# Designing a minibinder against a Collinsella LuxR family regulator

A phenylalanine in a loop just past the end of a helix stands out on an otherwise aspartate-rich site of the target, a LuxR family transcriptional regulator from Collinsella. The binder was a helical miniprotein of 92 residues. Every structure and every verdict on binding here came from computation, with no experimental measurement behind it.

Target sequence: MGRAPDQADAVPLETPELSFDDRLDGFVAAFGLTKRERDVLEALVVSDDSVQDVAAALFLSRSTLYRHIASINKKTGAASRVALINFFWSWTPQD

Starting binder: SVEERRERLLRAAKIRAAIYRNRLRKAYRTGASPEEIEELKEFFFANERELFELMGIPEAYEKAYRAYLANRGLSSREIFALFDEAVREAPQ

A model of the two together, with the target as the first chain:
């Protein structure tokens, strides 16, 4: 997401920005996600698309994708895909 | 149906394109090796090409890719902007 830089005579903008990649890497490390689970999480959080479309994008069957989602939810404590996505975007390395 | 299948492929292609943009952006930010960056570019271009074909604007892909080739030292953001601009300028 873009930010406006701090400028002379301009209103400073933005809380400190955590890049998508830093957030993803930190989240993966914090919750012990495998490489495969990282790929699944990445696909889940970049779009609002159905599980079927995510599975197609990753060349997985739906059943395999559901197994990965279940494992991610167990590791993160999320109760649903929506909860997982919300948690991911609110997460910071200090939490 | 054929149209339903095409729409599913399009949605999947959008997801893959987003994934490979993120991976290429990371490689630039972290100073990945030139070899790794070139490999990720190949994936990015392949997925962008598929996306543009599914959108019905393959000529817009070719325009953006030629613009990329005509420039040196582009950041990942600048590369993505070439393709985003090509989509905005494409005929309906």
């Amino acid at each position: 997401m873009g930010r406006a830089p701090d400028q002379a005579d301009a209103v400073p903008l933005e809380t400190p920005e955590l890049s998508f990649d830093d957030r993803l890497d930190g989240f993966v490390a914090a919750f012990g996600l495998t490489k495969r689970e990282r790929d699944v999480l990445e696909a889940l959080v970049v779009s609002d698309d159905s599980v079927q479309d995510v599975a197609a994008a990753l060349f997985l069957s739906r059943s395999t994708l559901y197994r990965h989602i279940a494992s991610i939810n167990k590791k993160t404590g999320a109760a649903s895909r929506v909860a997982l996505i919300n948690f991911f975007w609110s997460w910071t390395p200090q939490d | 149906s054929v149209e339903e299948r095409r729409e599913r492929l399009l949605r999947a292609a959008k997801i893959r394109a987003a994934i490979y943009r993120n991976r290429l952006r990371k490689a630039y930010r972290t100073g990945a090796s030139p070899e790794e960056i070139e490999e990720l570019k190949e994936f990015f271009f392949a997925n962008e090409r598929e996306l543009f074909e599914l959108m019905g604007i393959p000529e817009a892909y070719e325009k953006a890719y030629r613009a990329y080739l005509a420039n040196r030292g582009l950041s990942s953001r600048e590369i993505f902007a070439l393709f985003d601009e090509a989509v905005r300028e494409a005929p309906q």

Each candidate was made from, and compared with, the parent sequence, meaning the best design up to that point. All mutations were in the binder.

## Helix 1 and its basic side chains

The first candidate carried Arg11Gln, exchanging a positive side chain for a neutral amide. The starting binder had no reliable placement on the target, so Arg11 had no known partner. The mutation was predicted to be deleterious, and the placement stayed uncertain.

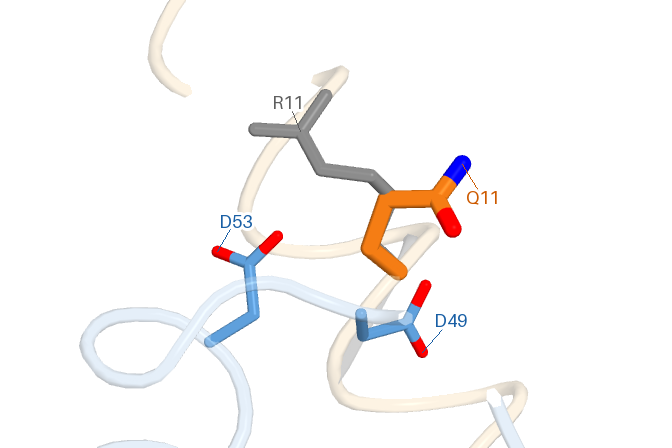
Arg11Gln is shown with target Asp49 and Asp53, the old side chain in gray, the new one in orange and target residues in blue. Throughout, dashed lines are the polar contacts of just the one model drawn; only those that persist from model to model count as bonds in the text.

Arg11Ile and Asn22Gln introduced a branched hydrocarbon and a longer amide, again where no contacts could be assigned. The pair ranked worse. No trustworthy complex emerged to explain why.

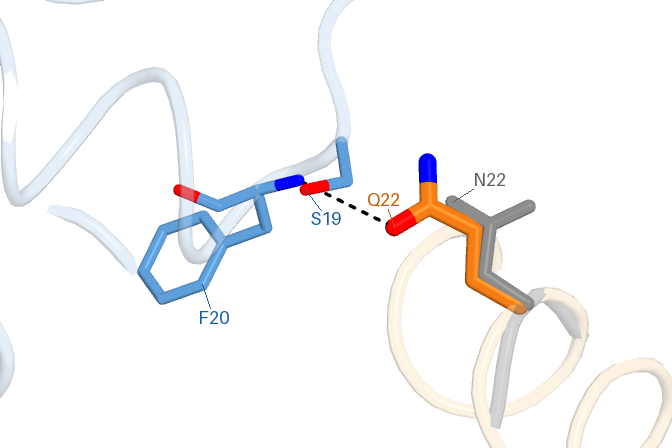
Asn22Gln appears with target Ser19 and Phe20, with the old binder overlaid on the new pose.

Arg29Glu reversed a charge near the end of helix 1, where the arginine had no established partner. It was expected to hurt. The binder remained unplaced, although losing a positive charge may have been unhelpful against so acidic a site.

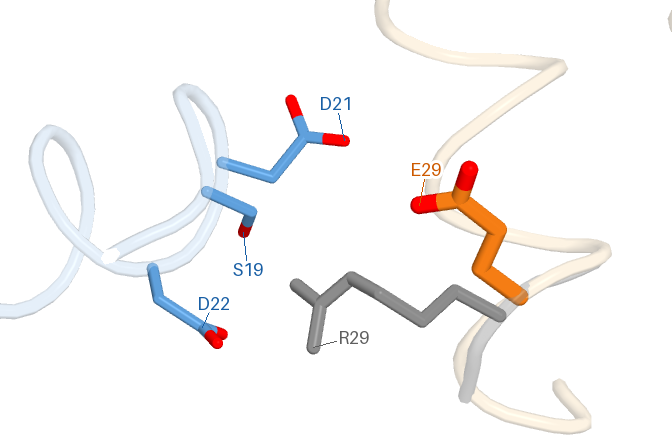
Arg29Glu is drawn with target Ser19, Asp21 and Asp22.

Arg16Tyr, Lys26Arg and Arg29Tyr replaced basic residues of unknown contacts with two aromatic rings and a different base. This candidate was expected to be a weaker binder. Its position was also unresolved, and no single mutation could be blamed.

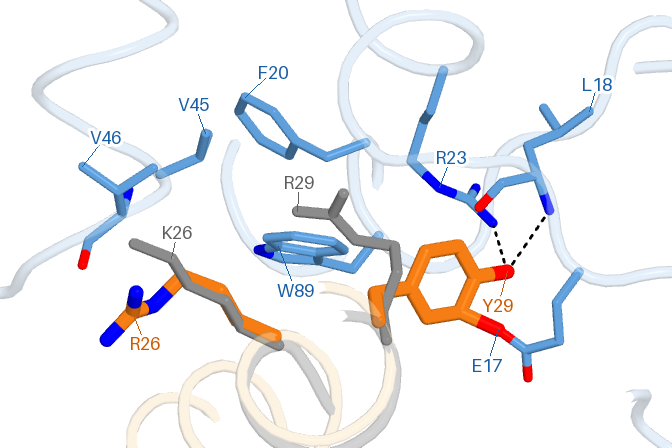
Lys26Arg and Arg29Tyr appear among target Glu17, Leu18, Phe20, Val46 and Trp89, with the old binder overlaid on the new pose.

Arg25Gly was combined with Arg29Glu, removing two arginines whose partners were undefined. The combination was predicted to be damaging. There were no dependable contacts to interpret, but glycine tends to loosen helices, and Arg29Glu had already ranked worse alone.

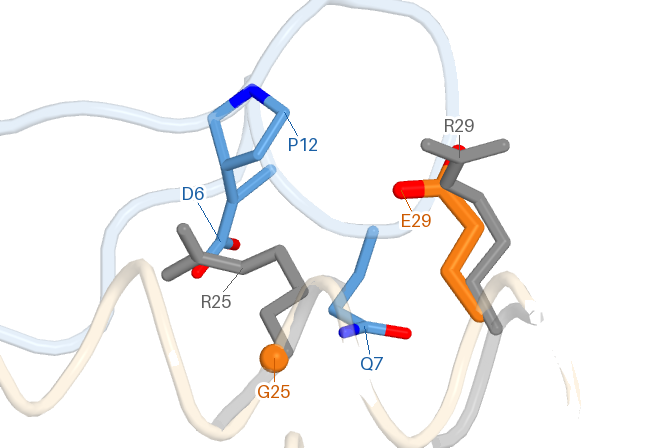
Arg25Gly and Arg29Glu appear with target Asp6, Gln7 and Pro12, with the old binder overlaid on the new pose.

Arg16Trp put a bulky ring in place of another arginine without assignable contacts. It ranked worse than the parent sequence, and the still uncertain complex offered no reason.

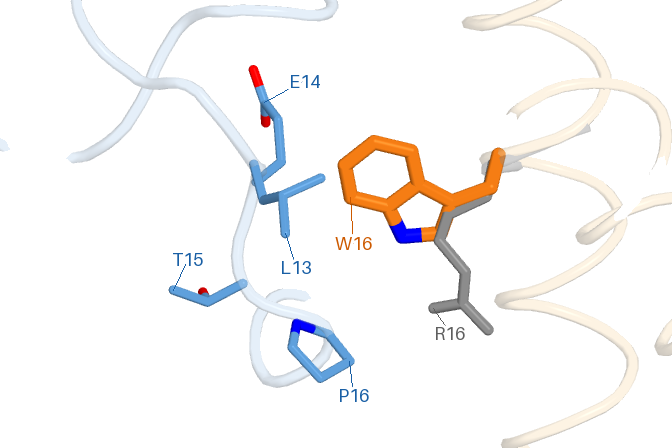
Arg16Trp is shown with target Leu13 through Pro16, with the old binder overlaid on the new pose.

Arg11Ser, Ile19Val and Asn22Asp shortened two side chains and added an acid, all at positions with no known partners. Together they were expected to hurt. The binder again failed to settle, so the starting design remained the parent sequence.

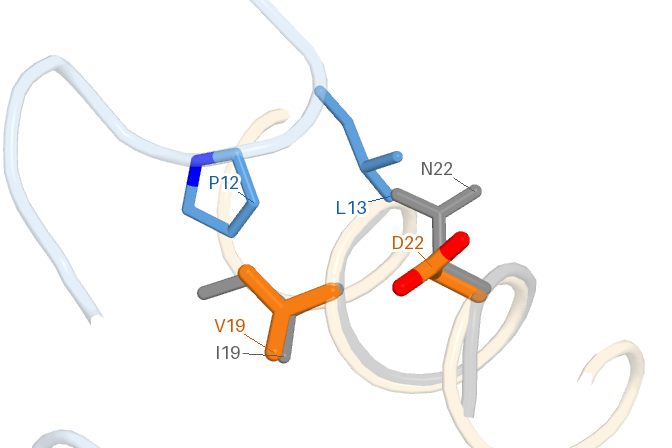
Ile19Val and Asn22Asp appear with target Pro12 and Leu13, with the old binder overlaid on the new pose.

## The ends and middle of helix 1

Thr30Glu placed an acid at the far end of helix 1, where the threonine had no defined contact. The candidate ranked far better and became the parent sequence. The binder now had a credible placement, yet Glu30 lay close to target Asp25, a like charge, so its contacts did not explain the gain. One possibility is that replacing threonine, a poor helix former, steadied the helix.

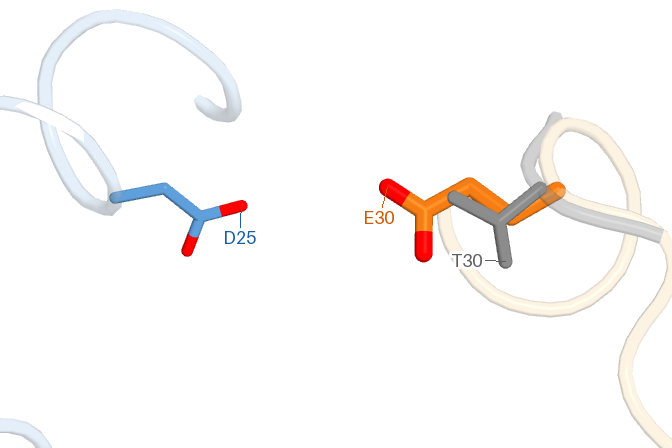
Thr30Glu is shown with target Asp25.

Arg11Lys and Arg16Tyr came next. In the parent sequence, Arg11 rested against target Asp53 and formed a salt bridge with it. Arg16 hydrogen-bonded to the backbone of target Ala56 and Ala57 and lay against Ala57 and Phe59. The pair was predicted to be strongly deleterious, and the binder lost its defined position. Tyrosine probably could not reproduce arginine's bonds to the backbone, though either mutation might have been responsible.

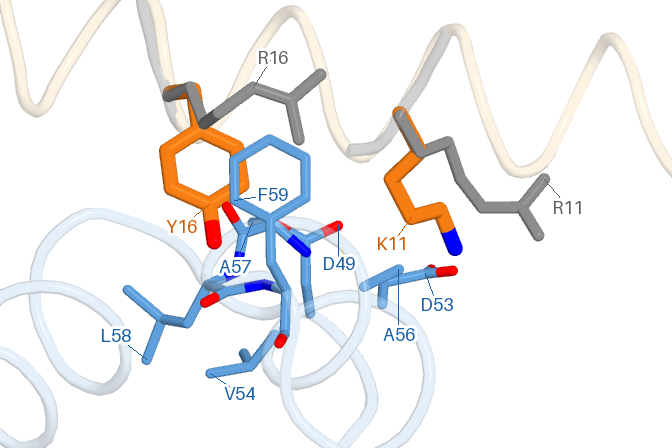
Arg11Lys and Arg16Tyr appear with target Asp53, Ala56, Ala57 and Phe59, with the variant overlaid on the earlier pose.

Arg11Lys alone kept the positive charge of the residue paired with target Asp53. It ranked far worse, again without a dependable placement, so the previous loss did not require the tyrosine. In this parent sequence, the hold on Asp53 may have depended on arginine's longer reach and broad, hydrogen-bonding tip.

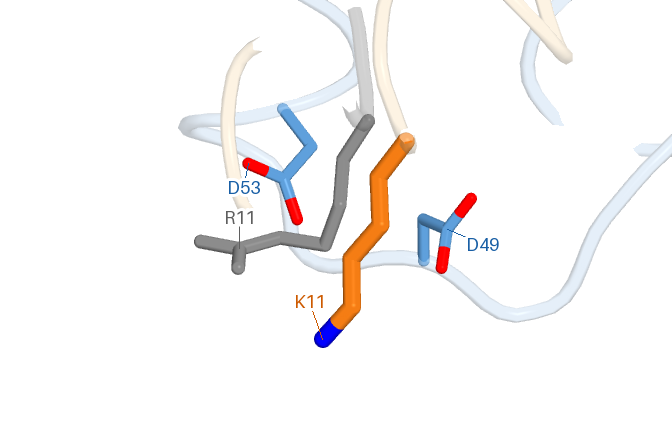
Arg11Lys is drawn with target Asp49 and Asp53.

Glu30Ile exchanged the acid near target Asp25 for a hydrophobic side chain. It was predicted to be beneficial and was carried forward. Ile30 made no lasting contact with the target, which suggested relief of charge repulsion as the cause. Both replacements for Thr30 had thus improved on it without supplying an attractive contact.

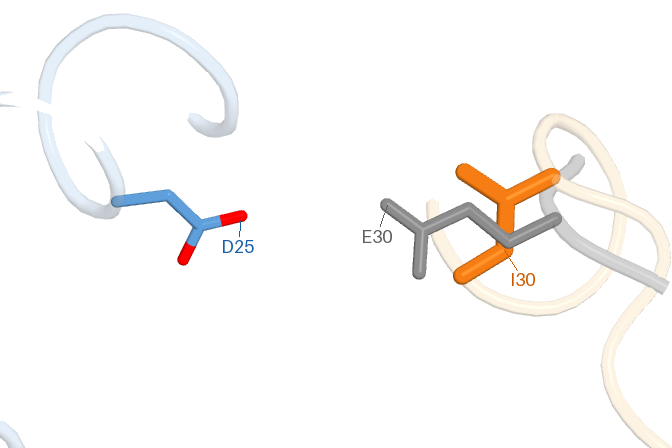
Glu30Ile is shown with target Asp25.

Val2Pro altered the beginning of helix 1, where valine had no persistent contact with the target. The result was expected to be a much weaker binder. Proline had no such contact either, leaving the loss unexplained, though its rigid backbone may have changed how the helix began.

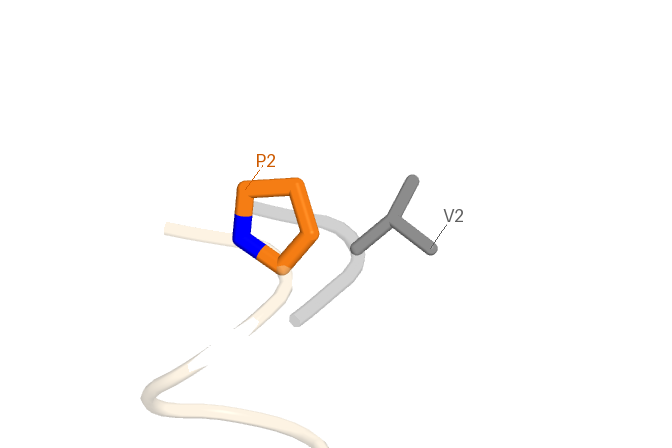
Val2Pro is shown with no target residue near enough to draw.

Arg16Phe, Ala18Gly and Arg29Lys were spread along the helix. Arg16 had bonded to the backbone of target Ala57 and touched Ala57 and Phe59, Ala18 had met target Val46, and Arg29 had formed a salt bridge with target Asp22. The set was predicted to be highly damaging, and the complex became uncertain. Lost hydrogen bonding, a more flexible helix and a shorter basic side chain were all plausible causes.

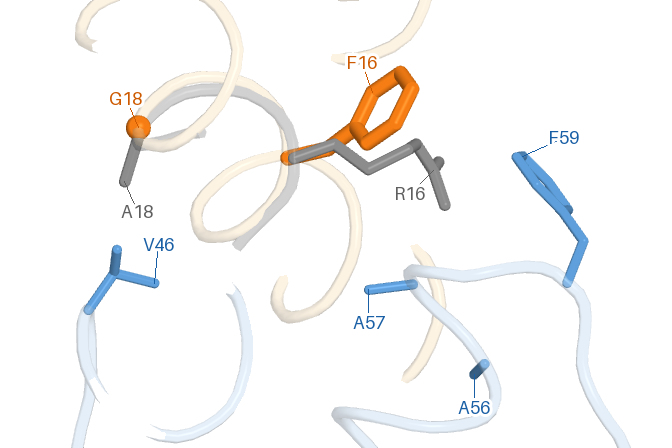
Arg16Phe and Ala18Gly appear with target Val46, Ala56, Ala57 and Phe59, with the variant overlaid on the earlier pose.

## Helix 2 and the contact face of helix 1

Glu50Arg and Met55Tyr changed two helix 2 residues that had not consistently reached the target. The pair was predicted to be advantageous, and both entered the parent sequence. Arg50 lay against target Phe59, while Tyr55 only grazed target Ala56. The binder also shifted, bringing its Leu24 against target Asp6 and Asp9 and its Tyr28 against Asp6. Arginine's flat, charged tip suits an aromatic ring, but the gain could also have come from the tyrosine or the shift.

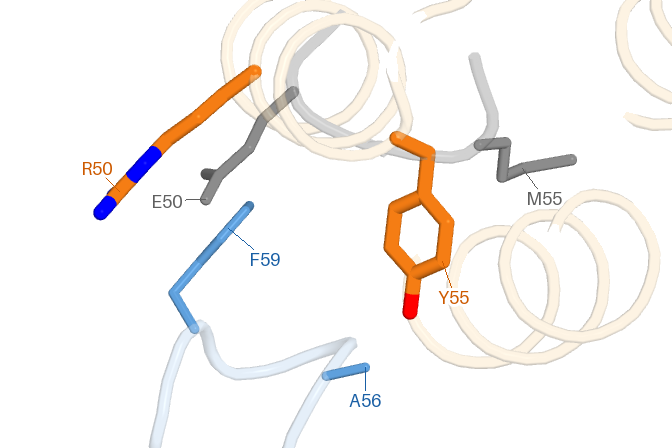
Glu50Arg and Met55Tyr appear with target Ala56 and Phe59, with the old binder overlaid on the new pose.

Arg16Met, Lys26Arg and Asn47Asp involved both helices. Arg16 had touched target Ala57 and bonded to its backbone, and Asn47 had leaned on target Phe59. Lys26 had contacted target Asp21 and formed a salt bridge with Asp25, close to the target's like-charged Arg38. This candidate ranked far worse. The binder sat in a different pose, where none of the new side chains held a stable contact. Methionine's inability to donate the hydrogen bond may have contributed, as may an acid beside Phe59.

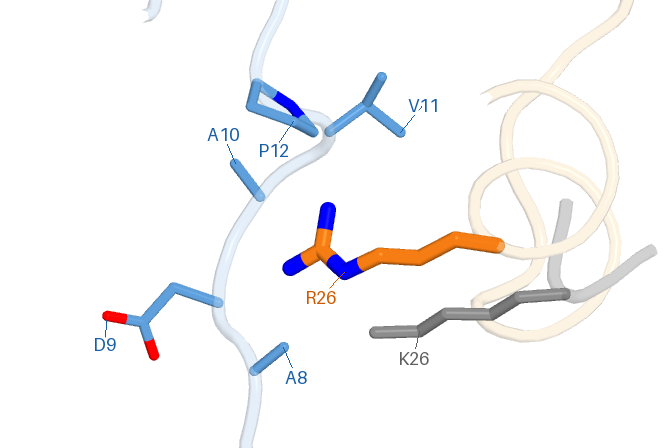
Lys26Arg is drawn with target Ala8 through Pro12, with the old binder overlaid on the new pose.

Arg11Lys, Ala18Leu and Asn22Glu replaced the arginine bridged to target Asp53 and the residues touching target Val46 and Phe20, respectively. The combination was expected to help and was kept. Leu18 still met Val46, and Glu22 still met Phe20. Lys11 touched Asp53 without a salt bridge, but binder Arg8 now formed one with that aspartate, while binder Leu24 lost contact with target Asp6. Arg8 taking over may explain why lysine was now tolerated, and leucine may have covered Val46 more fully. None of the three could be credited alone.

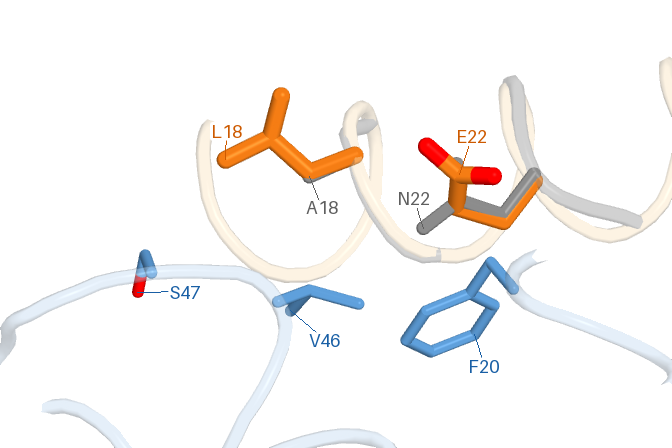
Ala18Leu and Asn22Glu are shown with target Phe20, Val46 and Ser47.

## The whole interface

That last candidate was the best overall. It carried Arg11Lys, Ala18Leu, Asn22Glu, Thr30Ile, Glu50Arg and Met55Tyr, ranked far better than the start, and had a confidently predicted interface.

Final binder: SVEERRERLLKAAKIRALIYRERLRKAYRIGASPEEIEELKEFFFANERRLFELYGIPEAYEKAYRAYLANRGLSSREIFALFDEAVREAPQ

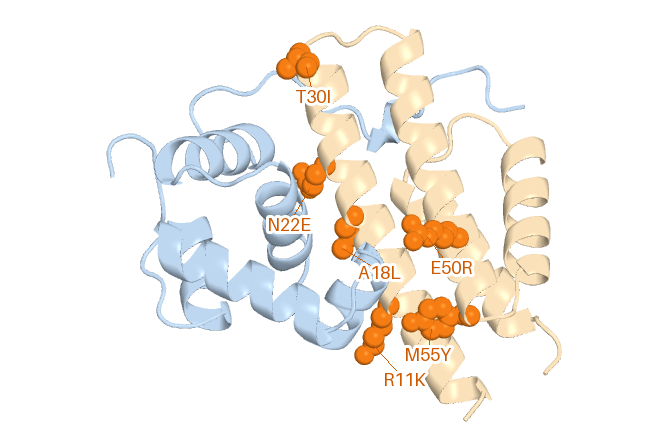
The final complex is shown with the target in pale blue, the binder in pale orange and side chains that differ from the start as orange spheres.

The predictions favored a long helix with a hydrophobic middle and basic side chains on either side. Binder Ala12, Ile15, Leu18 and Ile19 covered the target surface around Ala43, Val46, Val54, Ala56 and Ala57. Salt bridges joined binder Arg8 to target Asp53, Arg23 to target Asp39 and Glu42, Lys26 to target Asp25, and Arg29 to target Asp21 and Asp22. Binder Arg16 supplied a hydrogen bond donor for the target backbone at Ala57.

Binder Asn47, Arg50, Leu51 and Leu54 surrounded target Phe59 with flat polar groups and hydrocarbon. Binder Leu24, Arg25, Tyr28 and Ser76 held the target's N-terminal stretch between Pro5 and Val11. Many of these positions were never varied, so their preferences were inferred from the model alone.

The predictions also favored keeping an arginine within reach of target Asp53, and preferred isoleucine at binder position 30 to threonine or an acid. They argued against proline at position 2 and, less directly, against glycine within helix 1. Every candidate that replaced Arg16 or Arg29 ranked worse, although most carried other mutations too. Because Arg11Lys was predicted to be damaging alone yet tolerated in a later combination, even a conservative swap is best judged alongside its neighbors.